The target is a DUF4325 domain-containing protein from Clostridium, and the sequence used here may be just one domain of it. The site of interest combines helical surfaces with a stretch of strand and a short loop, and mixes hydrophobic side chains with charged ones.

Target sequence: MKEIIVRDILKSNVAISKDDGDIVFNQIKTEIENKNSILIDFKNIDLINTAFLNNAIGKIYFIPIEKRMDTTVRIVNFPLEVMELLEEVINTAKEKASITEDA

The binder is an antibody Fv, made of heavy and light variable domains.

Starting design: VH: EVQLQQSGPGLVKPSQTLSLTCAISGDSITRNFVKWNWIRQSPSRGLEWLGRTYYRLRWKNDYAVSVKSRITINPDTSKNQFSLQLNSVTPEDTAVYYCARADSGESYELWGPALDVWGQGTMVTVSS VL: QAVVTQPASVSGSPGQSITISCTGTSSDVGGLENVSWYQQHPGKAPKLIIYETSKRPSGISYRFSGSKSGNTASLTISGLQAEDEANYYCSSIEDVPSFGGGTKVTVL

Modelled complex:
């Protein structure tokens, strides 16, 4: 299990930009392509929005299934007050990825 | 050891409300990253997910489209239980009803967690 | 909801290996992410035996193994025993469970 600590990657407790989302996503993608299961750790992140989450987390569902089917991806220490935001981003990404890849 | 214990009547008349309860021991109904589900099983439909409830700073529910207009799932935090109410039942609602836990531990599973603990089942017959 | 398809029955003799297939049939599944398998004996609740396509919960025999190739997940039961006679259900992993129709395993 490889741990991805968002604060260490961003060197900030603020995760609100699309560019920062892409930086985190690129590390996630690298681990998935190497067949590593990952734990994405949001400890010490105080501010999160959909722009960041769409690019960091939502884009995971657009990785081809054959590259990610042998891995697990878990999120830990996510701020509970914004968990609904995470779930909305994930549900939207799953829906879009299903249409794009399977249609 | 986590156990789900079901209770409720096994016979319900058509047009009435089916009402079942699932009591949780060994776990907390408000634990993060857990979702509490109802599933039913009949010879004609097989295993059919009905809905779930879970706590994320407030109670949230998701319901299967097929029953969305008739179903309510209510948590009871003080009793560590959750209930199923299915309104306006017909004989086609005759099934064995199960409650089940979907547990991600202390993390959010992006691919979705499996149903790891099941109640014993309650046979519900809808008949005059 | 995603649709998954299983054979109605599979049989084998004691000591043999058998394989049960689970095939995704819609764009919603996208090739069956994170498949789970459930064993159900008559009159009992389903029991989780495989999660995340190939992992066994604590207490599940090593005789049960899961795998996936393309749009098909497989459950393999090696060293078939009389107690393995049951119905087996696959579930495609999405936010909400979607179950296959079940496969009855008969031990000859």
């Amino acid at each position: 299990m490889k741990e991805i600590i968002v604060r260490d990657i961003l060197k900030s407790n603020v995760a609100i930009s699309k560019d920062d989302g892409d930086i985190v996503f690129n590390q996630i993608k690298t681990e998935i392509e190497n067949k590593n299961s990952i734990l994405i750790d949001f400890k010490n992140i105080d501010l999160i929005n959909t722009a960041f989450l769409n690019n960091a987390i939502g884009k995971i569902y657009f990785i081809p299934i054959e590259k990610r089917m042998d891995t697990t991806v878990r999120i830990v220490n996510f701020p509970l007050e914004v968990m609904e935001l995470l779930e909305e981003v994930i549900n939207t990404a799953k829906e879009k990825a299903s249409i794009t890849e399977d249609a | 050891e986590v156990q789900l214990q079901q209770s409720g009547p096994g016979l319900v008349k058509p047009s009435q409300t089916l009402s079942l309860t699932c009591a949780i021991s060994g776990d907390s109904i408000t634990r993060n990253f857990v979702k509490w589900n109802w599933i039913r099983q009949s010879p004609s439909r097989g295993l059919e997910w009905l809905g779930r409830t879970y706590y994320r700073l407030r109670w949230k529910n998701d319901y299967a489209v097929s029953v969305k207009s008739r179903i309510t799932i209510n948590p009871d935090t003080s009793k560590n239980q959750f209930s199923l109410q299915l309104n306006s039942v017909t004989p086609e609602d005759t099934a064995v009803y199960y409650c089940a836990r979907a547990d991600s531990g202390e993390s959010y599973e992006l691919w979705g967690p499996a149903l790891d603990v099941w109640g014993q089942g309650t046979m519900v017959t809808v008949s005059s | 909801q995603a649709v998954v398809t299983q054979p109605a029955s599979v049989s084998g003799s004691p000591g043999q290996s058998i394989t049960i297939s689970c095939t995704g049939t819609s764009s919603d599944v996208g090739g069956l992410e994170n498949v789970s398998w459930y064993q159900q004996h008559p009159g009992k609740a389903p029991k989780l035996i495989i999660y995340e396509t190939s992992k066994r919960p604590s207490g599940i025999s090593y005789r049960f193994s899961g795998s996936k190739s393309g749009n098909t997940a497989s459950l393999t039961i090696s060293g078939l025993q009389a107690e393995d006679e049951a119905n087996y259900y696959c579930s495609s992993i999405e936010d909400v469970p979607s179950f296959g129709g079940g496969t009855k395993v008969t031990v000859l």

Residues are numbered sequentially along each chain, not by an antibody scheme. Binder residues are labelled heavy or light. All structures and binding effects here are computed, and none is measured in an experiment.

The starting design, our first running best, has no reliable modelled placement on the target, so its contacts are unknown.

## Design 1: heavy S107D and light D28N

Heavy S107D adds a negative charge to CDR-H3, while light D28N removes one from CDR-L1. Neither original residue has a known partner. The design is predicted to bind worse and is dropped. Its placement is also uncertain, so contacts offer no explanation.

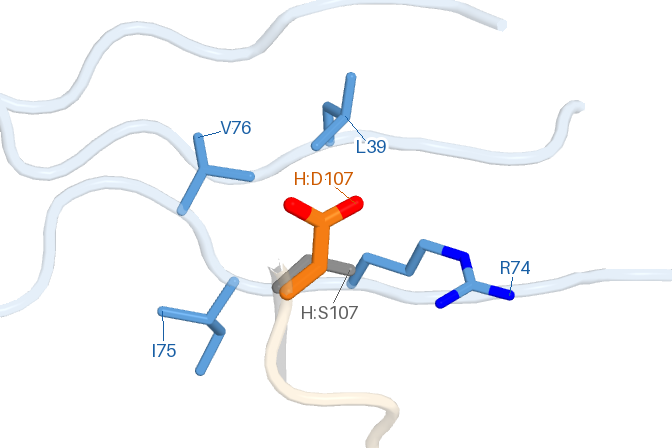
Heavy S107D near target L39, R74, I75 and V76, with the old side chain in gray, the new one in orange and target residues in blue. The close-ups each come from a single predicted structure, whose polar contacts are dashed; the text goes by what most predictions agree on, which may be fewer bonds.

## Design 2: light S27E

A small CDR-L1 serine with no established contacts becomes a longer, acidic glutamate. Predicted binding is about the same. The antibody still has no dependable position, and the serine stays.

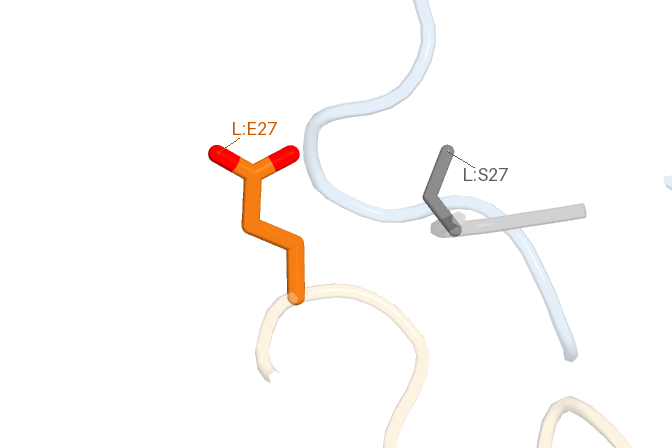
Light S27E, with the old binder laid onto the new pose and no target residue near enough to draw.

## Design 3: heavy S104G and S107T

Two CDR-H3 serines change, neither with a known partner: one loses its side chain and the other gains a methyl group. The pair makes little difference to predicted binding. Heavy T107 rests against target R74 and V76, while heavy G104 makes no consistent contact. Neither is kept.

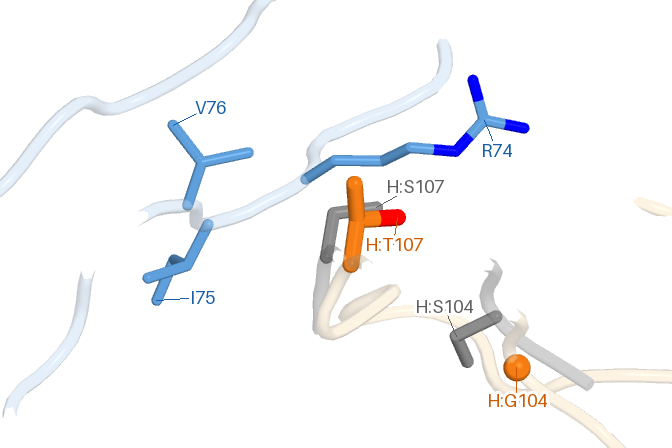
Heavy S107T and S104G with target R74, I75 and V76.

## Design 4: heavy Y108N

This mutation trades a CDR-H3 tyrosine, whose contacts are undefined, for a small polar asparagine. The design is predicted to bind worse, so the tyrosine remains. Losing a broad aromatic surface could matter, but the pose is too uncertain to tell.

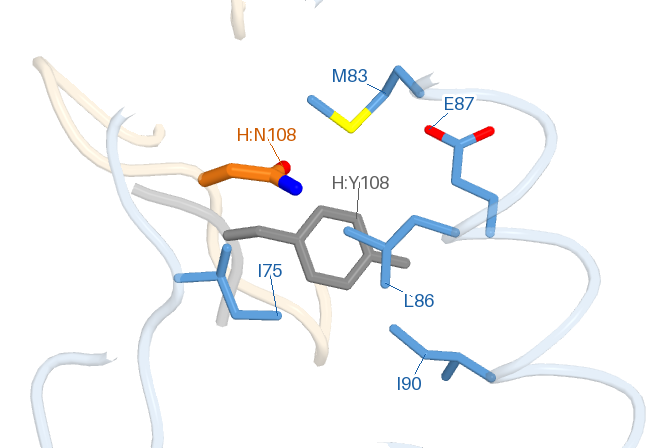
Heavy Y108N with target I75, M83, L86, E87 and I90.

## Design 5: heavy R58Y and light G31E

An arginine in CDR-H2 becomes aromatic, and a glycine in CDR-L1 becomes acidic. Neither starts with an identifiable partner. Predicted binding hardly moves, the placement remains unresolved, and both mutations are set aside.

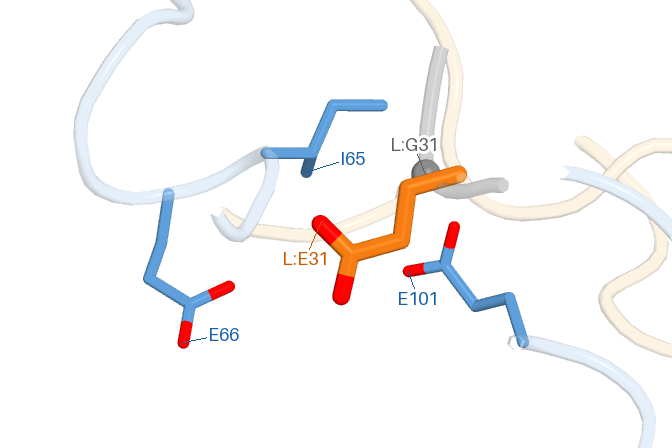
Light G31E with target I65, E66 and E101.

## Design 6: heavy L110T and light D28S

Heavy L110T puts a smaller, more polar residue in CDR-H3, and light D28S removes a CDR-L1 charge. The old contacts are unknown. Together they are predicted to bind worse and are discarded. Without a trustworthy pose or separate tests, neither can be singled out.

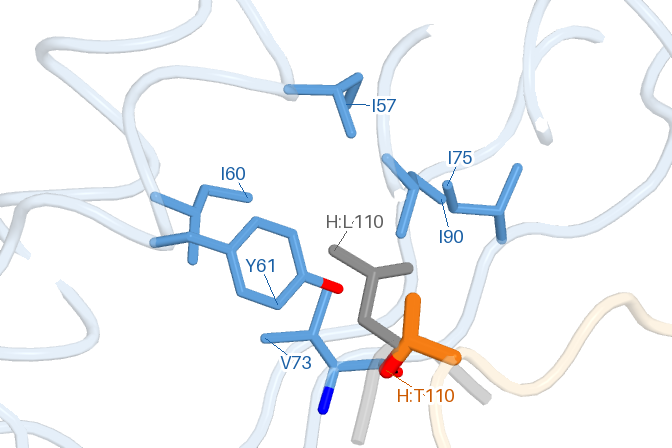
Heavy L110T with target I57, I60, Y61, V73, I75 and I90.

## Design 7: heavy W111I and light S27N

A CDR-H3 tryptophan shrinks to isoleucine, and a CDR-L1 serine becomes asparagine, both at positions without assigned contacts. The result is predicted to bind worse. Loss of the large ring is a plausible cause, though the uncertain pose cannot confirm it. The running best is unchanged.

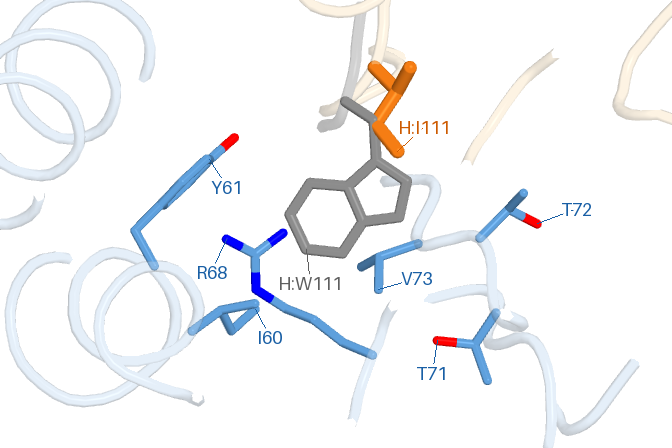
Heavy W111I with target I60, Y61, R68, T71, T72 and V73.

## Design 8: heavy K60D

This mutation reverses the charge of a CDR-H2 lysine that has no defined partner. The design is predicted to bind about as well as the running best. No convincing placement emerges, and the lysine is retained.

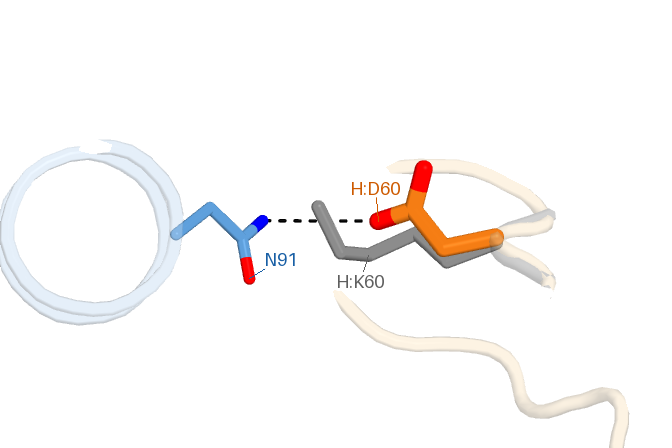
Heavy K60D near target N91, with the old binder laid onto the new pose.

## Design 9: heavy R56I and light E33N

Two charged residues with unknown contacts turn neutral: a CDR-H2 arginine becomes isoleucine, and a CDR-L1 glutamate becomes asparagine. This design is predicted to bind far better and becomes the running best.

Now the contacts can be read. Heavy I56 packs against target M83, while light N33 only grazes target R68 and M69. Isoleucine probably suits the greasy methionine better than arginine does, but the mutations arrive together, so their shares of the gain are unknown.

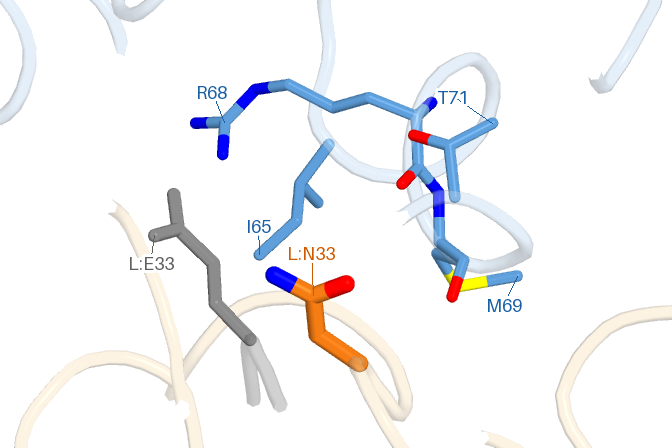
Light E33N with target I65, R68, M69 and T71.

## Design 10: light N33I

The asparagine that brushes target R68 and M69 becomes a hydrophobic isoleucine. The design is predicted to bind better and takes over as the running best.

Light I33 settles against target I65 and M69, a nonpolar patch that likely prefers hydrocarbon to a polar amide. Elsewhere, heavy Y54 gains packing on target E87 and light E94 forms a salt bridge with target R68, although heavy W111 loses touch with target I60.

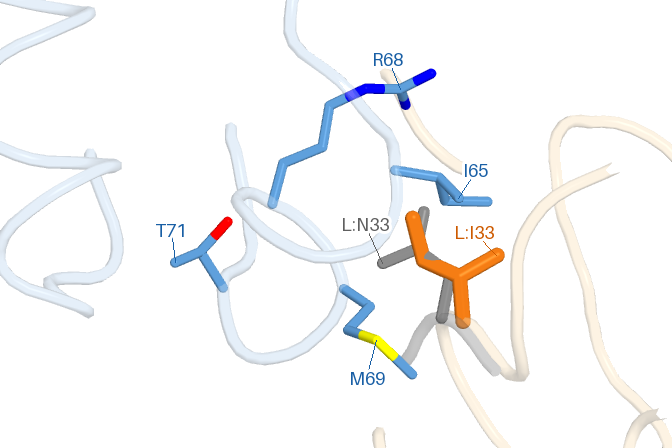
Light N33I with target I65, R68, M69 and T71.

## Design 11: heavy W111L

Heavy W111 lies against target Y61, R68 and V73 and hydrogen-bonds to the backbone of target T71. With leucine in its place, the design is predicted to bind far worse, and the tryptophan stays.

Heavy L111 holds no lasting contact. Heavy Y108 picks up target L86, but the packing of heavy Y54 on target E87 and heavy L110 on target I60 disappears, as does the light E94 salt bridge. Hydrophobicity alone seems insufficient here: leucine lacks both the broad ring and its hydrogen-bond donor. So does the isoleucine of design 7.

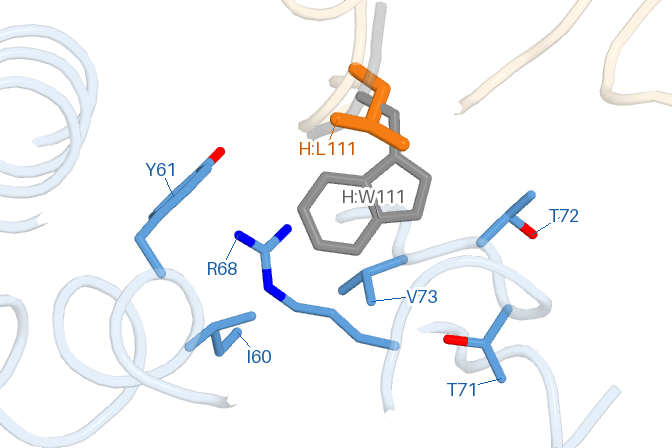
Heavy W111L with target I60, Y61, R68, T71, T72 and V73.

## Design 12: light L32G

This CDR-L1 leucine makes only glancing contact with target M69. Replacing it with glycine gives a design predicted to bind worse, which is dropped.

Glycine still skims target M69, but the salt bridge from light E94 to target R68 is lost. The leucine may support the local loop structure, which glycine would loosen. A residue can matter even with little direct contact.

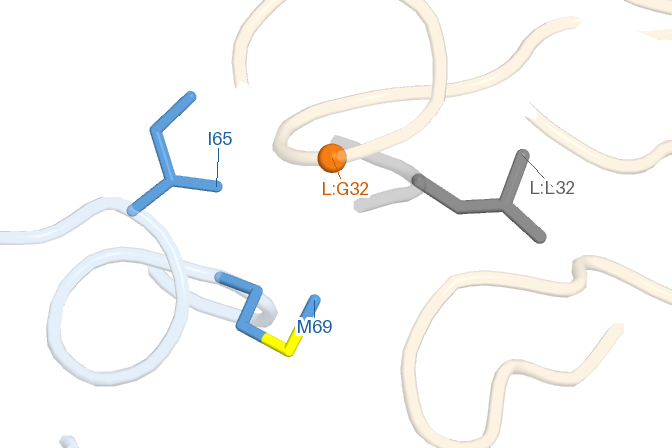
Light L32G with target I65 and M69.

## Design 13: heavy Y54R and light V96G

Heavy Y54 in CDR-H2 packs against and hydrogen-bonds to target E87, while light V96 in CDR-L3 has no regular partner. Changing them to arginine and glycine leaves predicted binding about the same, and neither is adopted.

Heavy R54 forms a salt bridge with target E87, and light G96 remains uninvolved. Heavy I56 gains target L80 and heavy W111 regains target I60, but heavy N32 loses target L80 and the light E94 bridge breaks. These gains and losses may cancel.

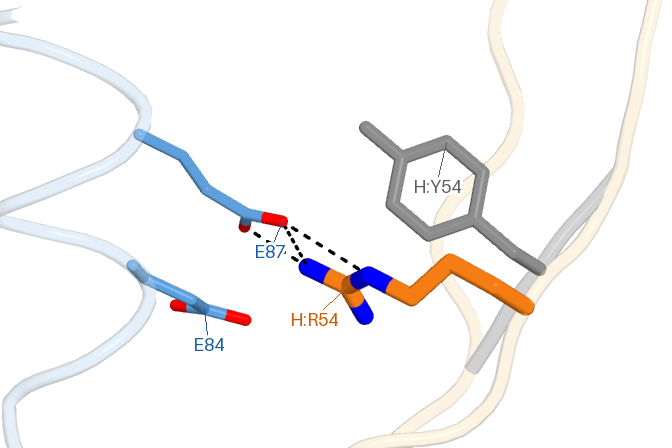
Heavy Y54R with target E84 and E87.

## Design 14: heavy Y54K and light D28S

The tyrosine contacting target E87 now becomes lysine, and light D28, at the fringe of target E101, becomes serine. The pair is predicted to bind better, making this the running best.

Heavy K54 forms a salt bridge with target E87, light S28 barely reaches target E101, and heavy W111 recovers target I60. Arginine made the same bridge without a net gain, so charge pairing may not be the whole story. Keeping the light E94 bridge, or removing an acid near target E101, could also help. Neither mutation is tested alone.

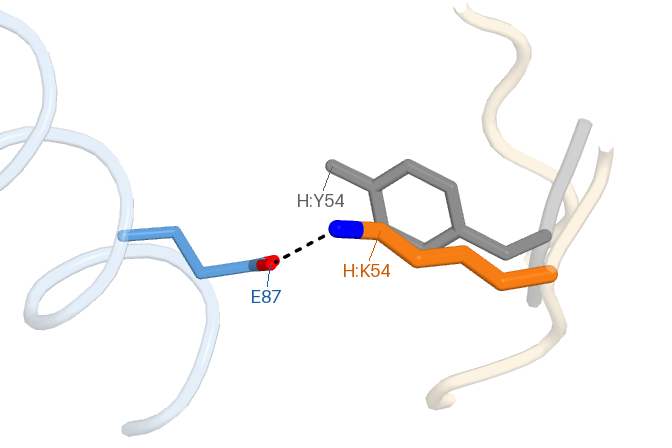
Heavy Y54K with target E87.

## Design 15: heavy E109D and light S28D

Heavy E109 in CDR-H3 packs against target R74 and forms a salt bridge with it. It is shortened to aspartate, while light S28, just within reach of target E101, reverts to aspartate. This design is predicted to bind worse and is not kept.

The contacts are unchanged and do not explain the drop. The shorter side chain may bridge less comfortably, or light D28 may repel target E101.

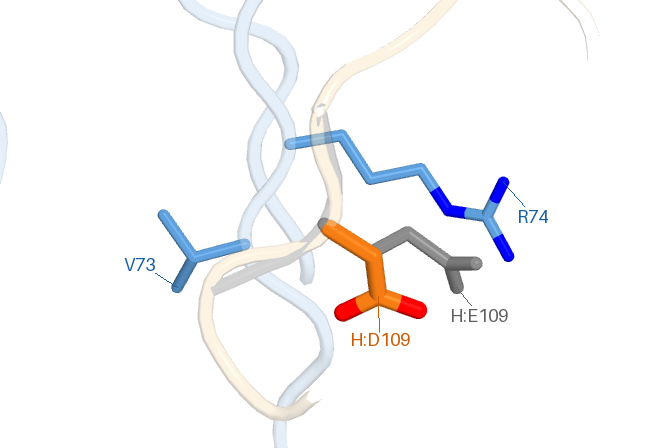
Heavy E109D with target V73 and R74.

## What this target wants

Design 14 is the overall best, predicted to bind far better than the start and with a confidently modelled interface. It carries heavy Y54K and R56I, and light D28S and E33I.

Final design: VH: EVQLQQSGPGLVKPSQTLSLTCAISGDSITRNFVKWNWIRQSPSRGLEWLGRTKYILRWKNDYAVSVKSRITINPDTSKNQFSLQLNSVTPEDTAVYYCARADSGESYELWGPALDVWGQGTMVTVSS VL: QAVVTQPASVSGSPGQSITISCTGTSSSVGGLINVSWYQQHPGKAPKLIIYETSKRPSGISYRFSGSKSGNTASLTISGLQAEDEANYYCSSIEDVPSFGGGTKVTVL

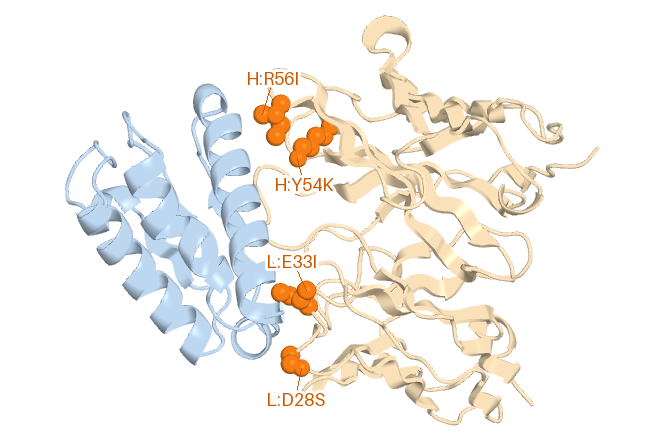
The final complex, with the target in pale blue, the binder in pale orange and side chains that differ from the start as orange spheres.

The predictions favor an interface built around CDR-H3. Heavy Y108 and L110 make backbone hydrogen bonds with target I75 and V73, respectively. Their bulky side chains cover nonpolar surface: the tyrosine reaches target M83 and I90, and the leucine target I60 and Y61. Tryptophan at heavy 111 has the clearest support, combining broad packing with a hydrogen bond to the target T71 backbone.

On either side, the models favor hydrophobic residues: light I33 against target I65 and M69, and heavy F33, I56 and L57 over the patch around target L80 and M83.

Complementary charges complete the modelled interface, though their individual contributions are not isolated. Heavy K54 and K60 meet target E87, and heavy R58 meets target E84. Heavy E109 and light E52 pair with target R74, light E94 with target R68, light D95 with target K94, and framework residue light K68 with target D70.

The predictions argue against shrinking the large CDR-H3 side chains, placing glycine at light 32, or leaving light 33 polar. More tentatively, they favor keeping glutamate at heavy 109 and avoiding an acid at light 28.